Antibody Fv design against a DUF4248 domain-containing protein from Aquimarina

Target sequence: MSGTIGKTNKRYKAVSKTVLHQAYQCSPYTFRQWIKKINRKLGSYSGGLYTPKQVKIIIDHLGEPPLLEDVIYQSKY

Starting Fv: VH: EVQLVESGGGLVKPGGSLKLSCTASGFTFSNYGMSWVRQTPEKRLEWVAFISSSGSYTYYPDTVKGRFTISRDNAENTLYLQMSSLKSEDTAIYYCARRNMMFLDYWGLGTTLTVSS VL: DIQMTQSPSSLSASLGGRVTITCKASQDIYGPLAWYQHKPGKGPRLLIHYASTLQPGIPSRFSGSGSGRDYSFSISNLEPEDVATYYCLQGYYYGSFGAGTKLELK

Predicted structure:
Amino acid sequence: MSGTIGKTNKRYKAVSKTVLHQAYQCSPYTFRQWIKKINRKLGSYSGGLYTPKQVKIIIDHLGEPPLLEDVIYQSKY
Amino acid sequence: EVQLVESGGGLVKPGGSLKLSCTASGFTFSNYGMSWVRQTPEKRLEWVAFISSSGSYTYYPDTVKGRFTISRDNAENTLYLQMSSLKSEDTAIYYCARRNMMFLDYWGLGTTLTVSS
Amino acid sequence: DIQMTQSPSSLSASLGGRVTITCKASQDIYGPLAWYQHKPGKGPRLLIHYASTLQPGIPSRFSGSGSGRDYSFSISNLEPEDVATYYCLQGYYYGSFGAGTKLELK
Repeated sequence: MSGTIGKTNKRYKAVSKTVLHQAYQCSPYTFRQWIKKINRKLGSYSGGLYTPKQVKIIIDHLGEPPLLEDVIYQSKY
Repeated sequence: EVQLVESGGGLVKPGGSLKLSCTASGFTFSNYGMSWVRQTPEKRLEWVAFISSSGSYTYYPDTVKGRFTISRDNAENTLYLQMSSLKSEDTAIYYCARRNMMFLDYWGLGTTLTVSS
Repeated sequence: DIQMTQSPSSLSASLGGRVTITCKASQDIYGPLAWYQHKPGKGPRLLIHYASTLQPGIPSRFSGSGSGRDYSFSISNLEPEDVATYYCLQGYYYGSFGAGTKLELK
């Protein structure tokens, strides 16, 4: 059992664009406009998923989505 | 309660430097991006710096780029604004503000910078 | 940069009345438009985000609407504590504020 004294760290999932814009509760078009300014930082979208690093870059830019549970692992510790 | 407390304001001559601090409490500081916003004597609000939750991403408008540096210490729950090459136009009340989903949901009371000969 | 044109610059209205403030963006901002109340000696207070969503604890007499480039903010049933300056903020690209609207009571 993990201790309650330790910190909880978020681990971002690799998730599709669809999972992300649904977590932000916006249309695919709106989501595309929201992240447009960070496209260079973000890099390419390949394999149908953003990597955990790319998800973090998006969340650093936009803030945490309303449905955060859809894009993080619930770490036991 | 979410609290943001700015400090470090004062009177500085043109060309001088000053570092502002903002201590955060009542929330997990490392989960939120942060901004500095200033209110000019003309009562306009101007965004002056942004830093992402991890500190890996910063952004400045052209008016302060190269002169101001935003930074954070997530272990100490503290946000900083290092200002240099100060001009009379930088005279303002400087607010620390927490970013949430592309808006600023909590603000401090501000700290006043006066740049005058 | 995104310019926010806020009007009017000042308003005078009676207790119990209704006022409306507008902001027009220089380009589409795709939703993140917020409204703030600011009183001297205090930090700005977030009233509304995403154009129309009230912050918890904000009375329902505050309201907002709009999309695209055109946004409105209204206060109904005006009370003395509503005397303040009001600002819009677009959050789409790093934030820019309207010039503010000073509200006074007659």

The starting Fv covers a helical surface around target Trp34 and Leu62, flanked by Lys37, Asp60 and His61. The heavy CDR3 and the light-chain loops gather around the tryptophan, while the heavy CDR2 meets Asp60. All structures and outcomes here are computed predictions, and none has been measured.

Binder residues carry H: or L: for the heavy or light chain, unprefixed residues are the target's, and numbering is sequential along each chain. Each mutant is made from, and compared with, the best design so far, called the incumbent.

The first mutant combines L:Y30P, L:P32R, L:Y50F and L:Y93F. L:Tyr30 rests against Tyr29 and Gln33, with a backbone hydrogen bond to Trp34. L:Pro32 grazes Trp34, L:Tyr50 lies against it, and L:Tyr93 contacts Lys37. Predicted binding is far weaker, with no reliable placement of the Fv. Disturbing the surroundings of Trp34 may be responsible, but no replacement can be singled out.

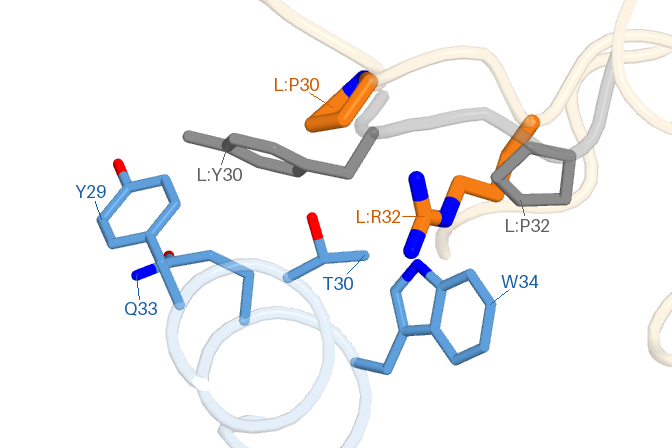
L:Y30P and L:P32R overlaid near Tyr29, Gln33 and Trp34, with old side chains gray, new ones orange and target residues blue. Here and below, any dashes link polar atoms that lie close in one sampled model; only those that persist from model to model count as bonds in the text.

L:Y93D puts an aspartate in place of the tyrosine lying against Lys37. The modelled interface improves, and this mutant becomes the incumbent. L:Asp93 forms a salt bridge with Lys37, although L:Tyr92 loses its contact there. A complementary charge apparently suits this lysine better than an aromatic ring does.

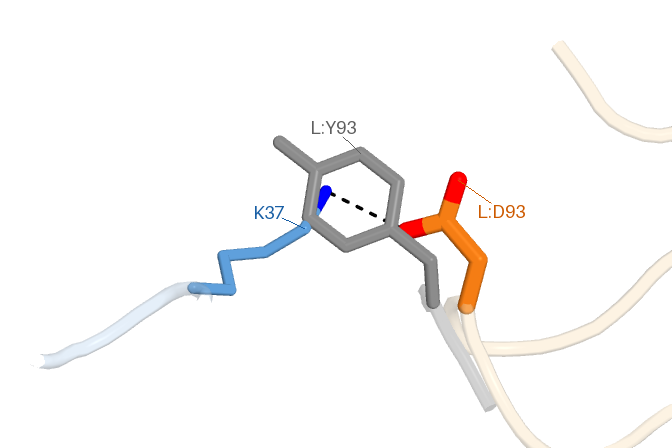
L:Y93D beside target Lys37.

L:Y30G removes the ring that contacts Tyr29 and Gln33, at the position whose backbone bonds to Trp34. The mutant is expected to be a much weaker binder, and its position on the target is uncertain. In the present arrangement, the loop probably relies on the ring's packing or on a backbone less flexible than glycine's.

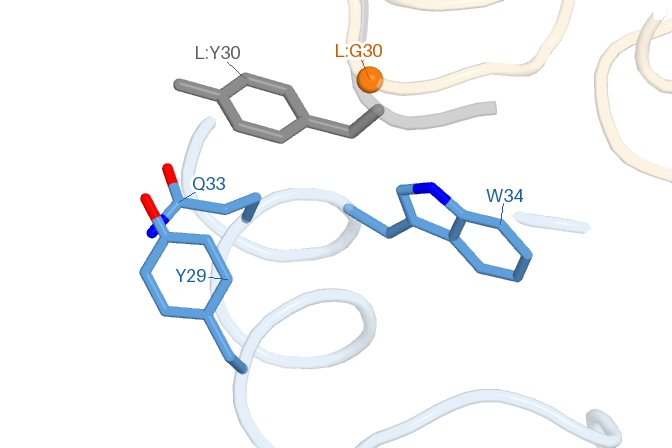
L:Y30G overlaid on the earlier pose, with Tyr29, Gln33 and Trp34.

H:M101Y, H:M102V, L:Y30H and L:Y50V all change residues that meet Trp34. H:Met101 also reaches Tyr24, and H:Met102 reaches Leu62. Predicted binding is much weaker, and no dependable complex emerges. A rigid ring and a short branched chain may fit this hydrophobic patch less well than flexible methionines, though the light-chain replacements could matter as much.

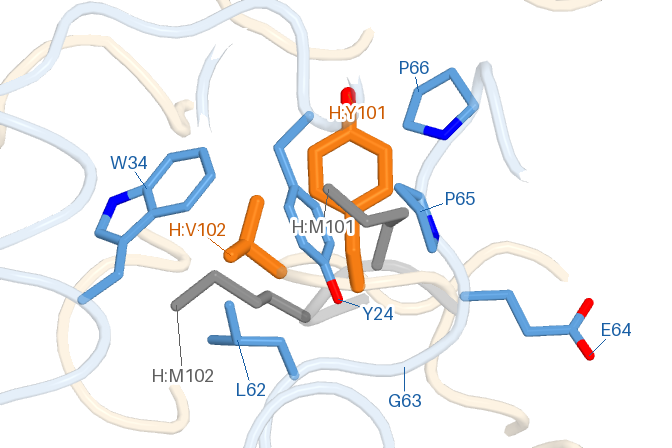
H:M101Y and H:M102V with Tyr24, Trp34 and the stretch from Leu62 to Pro66.

L:Y94K replaces a tyrosine that sits against Lys37 and His61 and hydrogen-bonds to the histidine. The mutant is predicted to bind more weakly. L:Lys94 finds no lasting partner, so the likely cost is the lost packing and hydrogen bond, perhaps with repulsion from Lys37.

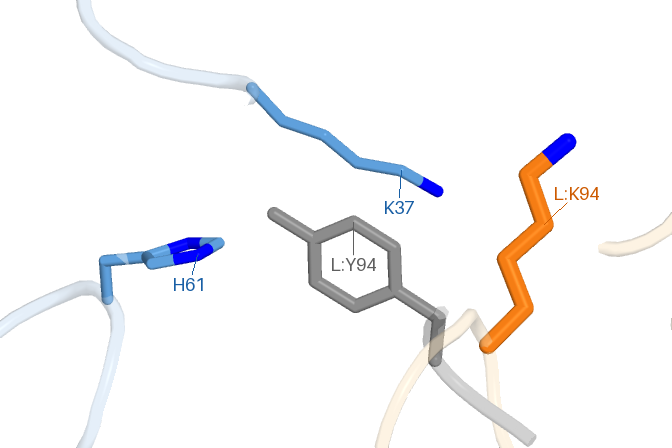
L:Y94K beside Lys37 and His61.

H:Y57W enlarges an aromatic residue that leans on Lys41. Predicted binding is essentially unchanged, and the incumbent keeps its tyrosine. H:Trp57 touches Ile38 and His61 as well as Lys41, and H:Met102 gains a backbone hydrogen bond with Leu62, but H:Ser54 loses a bond to Asp60. The gains and the loss may cancel.

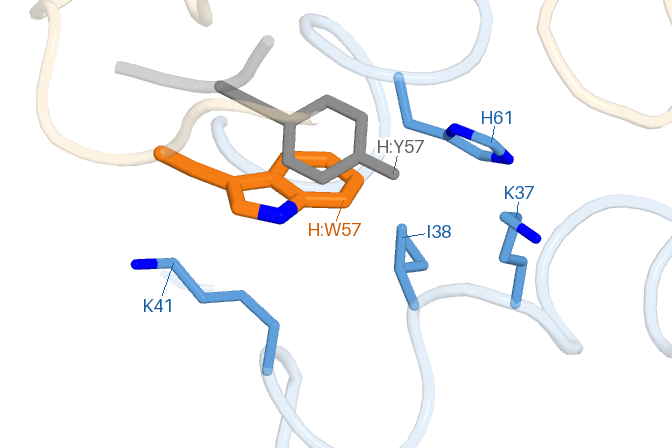
H:Y57W among Lys37, Ile38, Lys41 and His61.

H:F50E introduces an acid where phenylalanine only brushes Asp60 and His61. The modelled interface deteriorates sharply. H:Glu50 makes no persistent target contact, and L:Tyr92 loses its hydrogen bond to the Gln33 backbone. Negative charge close to Asp60 is a plausible cause.

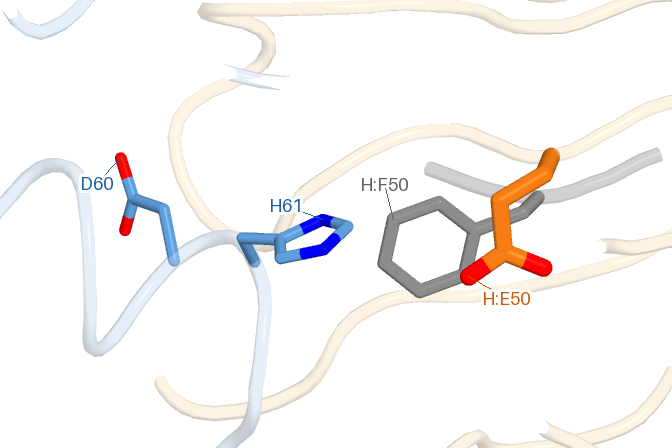
H:F50E near Asp60 and His61.

The next mutant carries H:M101A, L:Y30L, L:D93Y and L:Y94H. In that order, the old residues cover Tyr24 and Trp34, contact Tyr29 and Gln33, pair with Lys37, and bond to His61. It is predicted to bind far more weakly and cannot be placed with confidence. Giving up both the methionine's reach and the salt bridge probably contributes, but the four effects are inseparable.

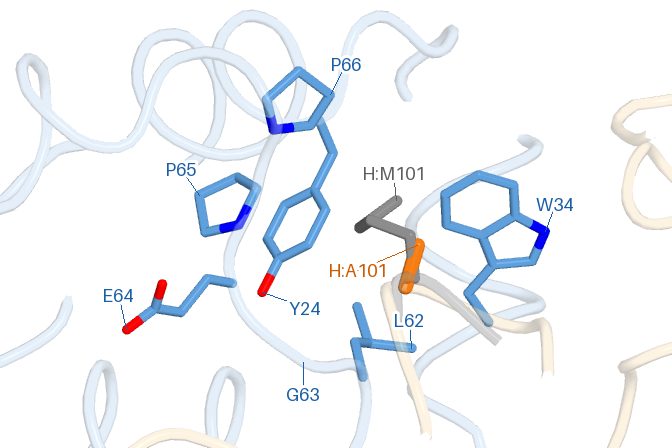
H:M101A overlaid on the earlier pose, facing Tyr24, Trp34 and Leu62 to Pro66.

H:R99S shortens the CDR3 arginine that hydrogen-bonds to the His61 backbone. Predicted binding is far weaker, with no trustworthy pose. Serine is presumably too short to make that bond, and it also lacks a positive charge that may suit the nearby acids Asp60 and Glu64.

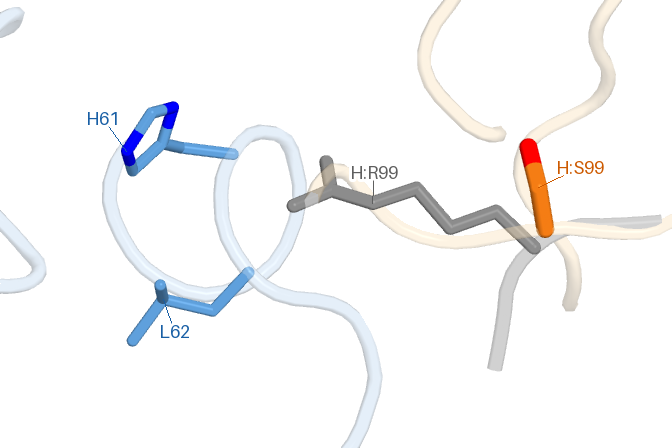
H:R99S overlaid on the earlier pose beside His61 and Leu62.

H:S53K, H:M101Q, L:P32A and L:Y94N come together. H:Ser53 bonds to Asp60, H:Met101 covers Tyr24 and Trp34, L:Pro32 skims Trp34, and L:Tyr94 meets Lys37 and His61. The result is expected to be a far weaker binder, and its contacts cannot be assigned. A polar glutamine on the aromatic patch is one possible cause, and losing L:Tyr94, already costly alone, is another.

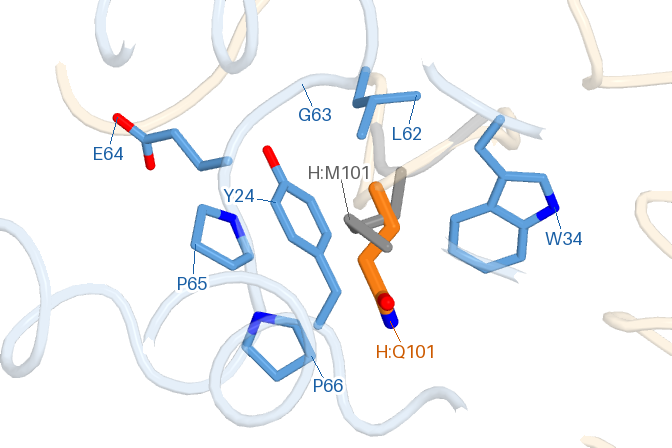
H:M101Q with Tyr24, Trp34 and Leu62 to Pro66.

Another combination is H:N31F, H:R99Y, L:Y30W and L:Y94S. The original residues hydrogen-bond to Lys10, the His61 backbone, Trp34 and His61, respectively. Predicted binding is much weaker, and the Fv finds no convincing orientation. The new rings seemingly cannot make up for what is removed, which agrees with the single replacements of H:Arg99 and L:Tyr94.

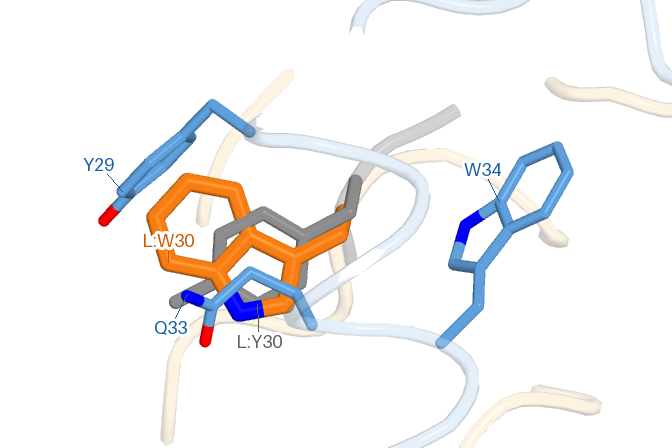
L:Y30W near Tyr29, Gln33 and Trp34.

H:F50K, H:G55Y, L:Y30G and L:Y50L alter both chains. H:Phe50 lightly touches Asp60 and His61, H:Gly55 has no regular partner, L:Tyr30 meets Tyr29, Gln33 and Trp34, and L:Tyr50 lies on Trp34. This mutant is predicted to bind more tightly, and all four replacements pass into the incumbent.

The Fv shifts on the target. H:Tyr55 lies against Gly6 and Lys7, L:Leu50 keeps the Trp34 contact, L:Gly30 only grazes Trp34, and H:Lys50 has no stable contact. The backbones of H:Ser30 and H:Gly33 gain bonds to Lys10 and Glu64, respectively, and H:Asn31 reaches Leu68. H:Ser53 and H:Ser54 give up their bonds to Asp60, as does L:Tyr92 to Gln33. The new heavy-chain contacts may explain why L:Y30G, so costly alone, is now tolerated, but no single replacement can take the credit.

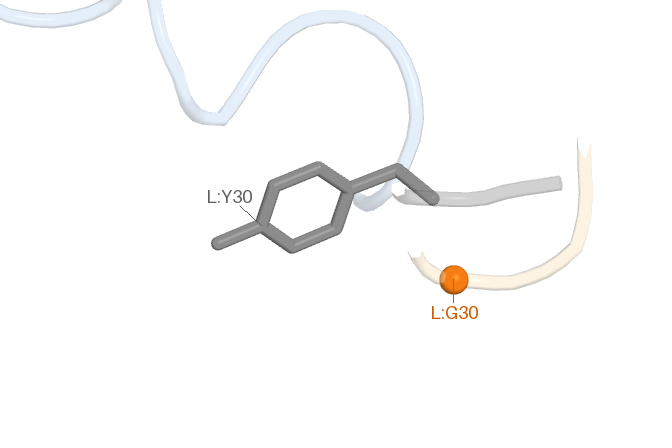
L:Y30G with the old binder laid onto the new pose, and no target residue near enough to draw.

H:Y55G, H:Y57R, L:L50Y and L:D93Y restore three starting residues and add an arginine. In the incumbent, H:Tyr55 contacts Gly6 and Lys7, H:Tyr57 rests on Asp60, L:Leu50 meets Trp34, and L:Asp93 pairs with Lys37. The modelled interface deteriorates greatly, leaving no reliable pose. Losing the contacts with Gly6 and Lys7 along with the salt bridge could account for this, though the other replacements may share the blame.

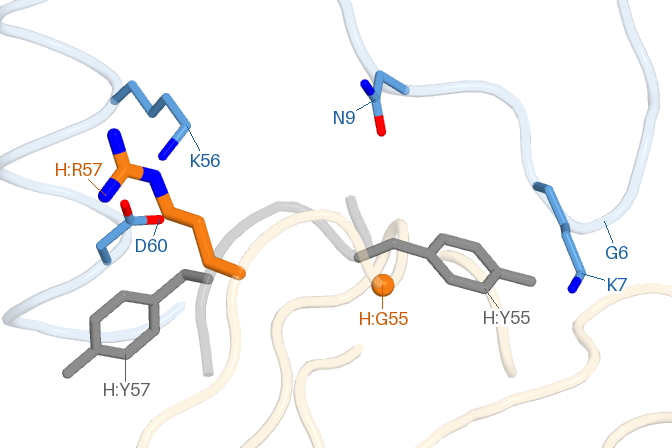
H:Y57R and H:Y55G overlaid on the earlier pose near Gly6, Lys7, Lys56 and Asp60.

H:N31E, H:S53D, H:Y55H and H:R99I are confined to the heavy chain. The old residues contact, in order, Leu68, Glu64, Gly6 with Lys7, and His61 with Gly63. The mutant is predicted to bind much more weakly, and its placement is unresolved. Adding two acids while removing an arginine probably makes this surface too negative to face Glu64.

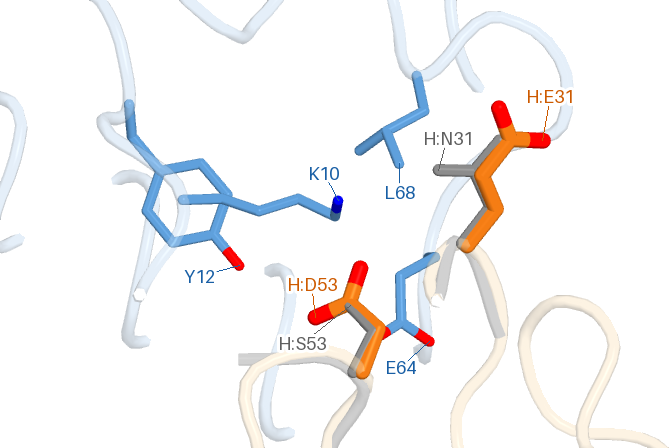
H:S53D and H:N31E overlaid on the earlier pose with Lys10, Tyr12, Glu64 and Leu68.

L:Y92L replaces a tyrosine that now lies along Lys37, hydrogen-bonds to that residue's backbone, and bonds through its own backbone to His61. Predicted binding is far weaker. L:Leu92 contacts Trp34 instead, and L:Asp93 loses its packing against Lys37. The ring and hydroxyl appear to hold this loop in place, a job that leucine's hydrophobic contact does not do.

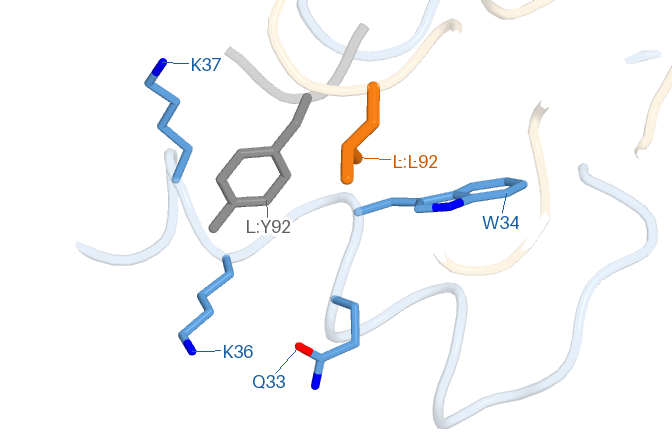
L:Y92L among Gln33, Trp34, Lys36 and Lys37.

H:S53D, this time alone, changes a serine that nestles against Glu64 and bonds to it through both backbone and side chain. A much weaker binder is expected, and no credible pose is found. Aspartate would set a carboxylate against Glu64 where a hydrogen-bond donor stood, so repulsion is likely. This replacement could by itself account for the outcome of the earlier combination containing it.

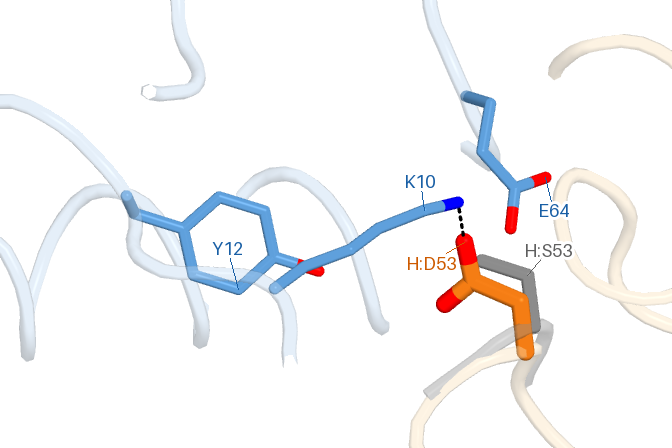
H:S53D with Lys10, Tyr12 and Glu64.

H:S54M lengthens a residue that has only glancing contact with Asn9, Lys10 and Tyr12. Predicted binding is stronger, and the replacement is kept. H:Met54 lies along the strand formed by Lys10, Arg11 and Tyr12, while H:Ser30 loses its bond to Lys10 and H:Asn31 leaves Leu68. Covering the tyrosine ring and the aliphatic parts of the basic residues probably outweighs those losses.

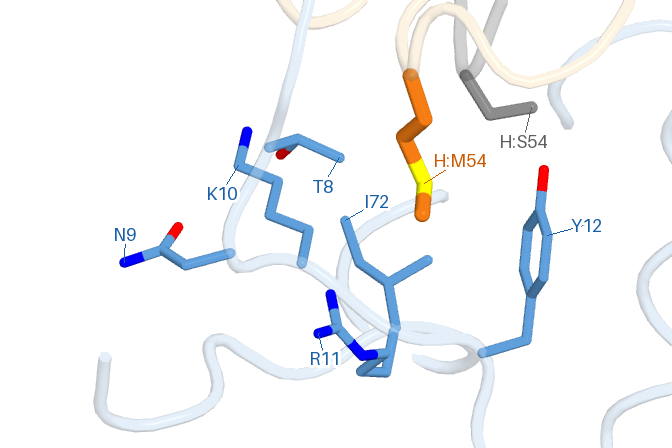
H:S54M beside Lys10, Arg11, Tyr12 and Ile72.

This last mutant is the best design overall: VH: EVQLVESGGGLVKPGGSLKLSCTASGFTFSNYGMSWVRQTPEKRLEWVAKISSMYSYTYYPDTVKGRFTISRDNAENTLYLQMSSLKSEDTAIYYCARRNMMFLDYWGLGTTLTVSS VL: DIQMTQSPSSLSASLGGRVTITCKASQDIGGPLAWYQHKPGKGPRLLIHLASTLQPGIPSRFSGSGSGRDYSFSISNLEPEDVATYYCLQGYDYGSFGAGTKLELK

It carries H:F50K, H:S54M, H:G55Y, L:Y30G, L:Y50L and L:Y93D. It is predicted to bind far more tightly than the starting Fv, although confidence in its modelled interface is only moderate.

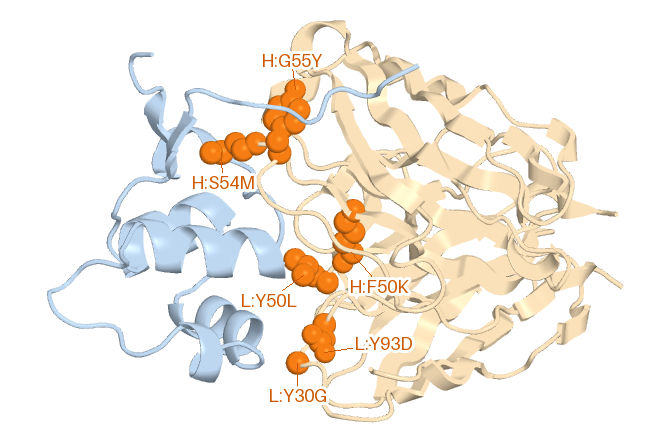
The whole final complex, with the target pale blue, the binder pale orange and side chains that differ from the start as orange spheres.

The predictions favor a hydrophobic center, with flexible H:Met101 and H:Met102 covering Tyr24, Trp34, Leu62 and Pro66, and L:Pro32 and L:Leu50 closing around Trp34. These positions change only in combinations, so their individual needs remain uncertain. Single replacements give firmer support to an acid at L:93 for Lys37, tyrosine at L:92, a small hydrogen-bond donor at H:53 for Glu64, and a long nonpolar chain at H:54 for the Lys10 to Tyr12 strand. H:Arg99 and L:Tyr94 are also favored, on evidence from before the pose shifts. H:Tyr55 and the framework residues H:Lys19, H:Ser71, H:Asp73 and H:Tyr80 meet the target's N-terminal segment, though their separate contributions are untested.

The predictions argue against acids at H:50 or H:53, near Asp60 and Glu64, and against lysine at L:94, beside Lys37. They show no benefit from a larger ring at H:57, and they accept glycine at L:30 only alongside the replacements that accompany the shifted pose.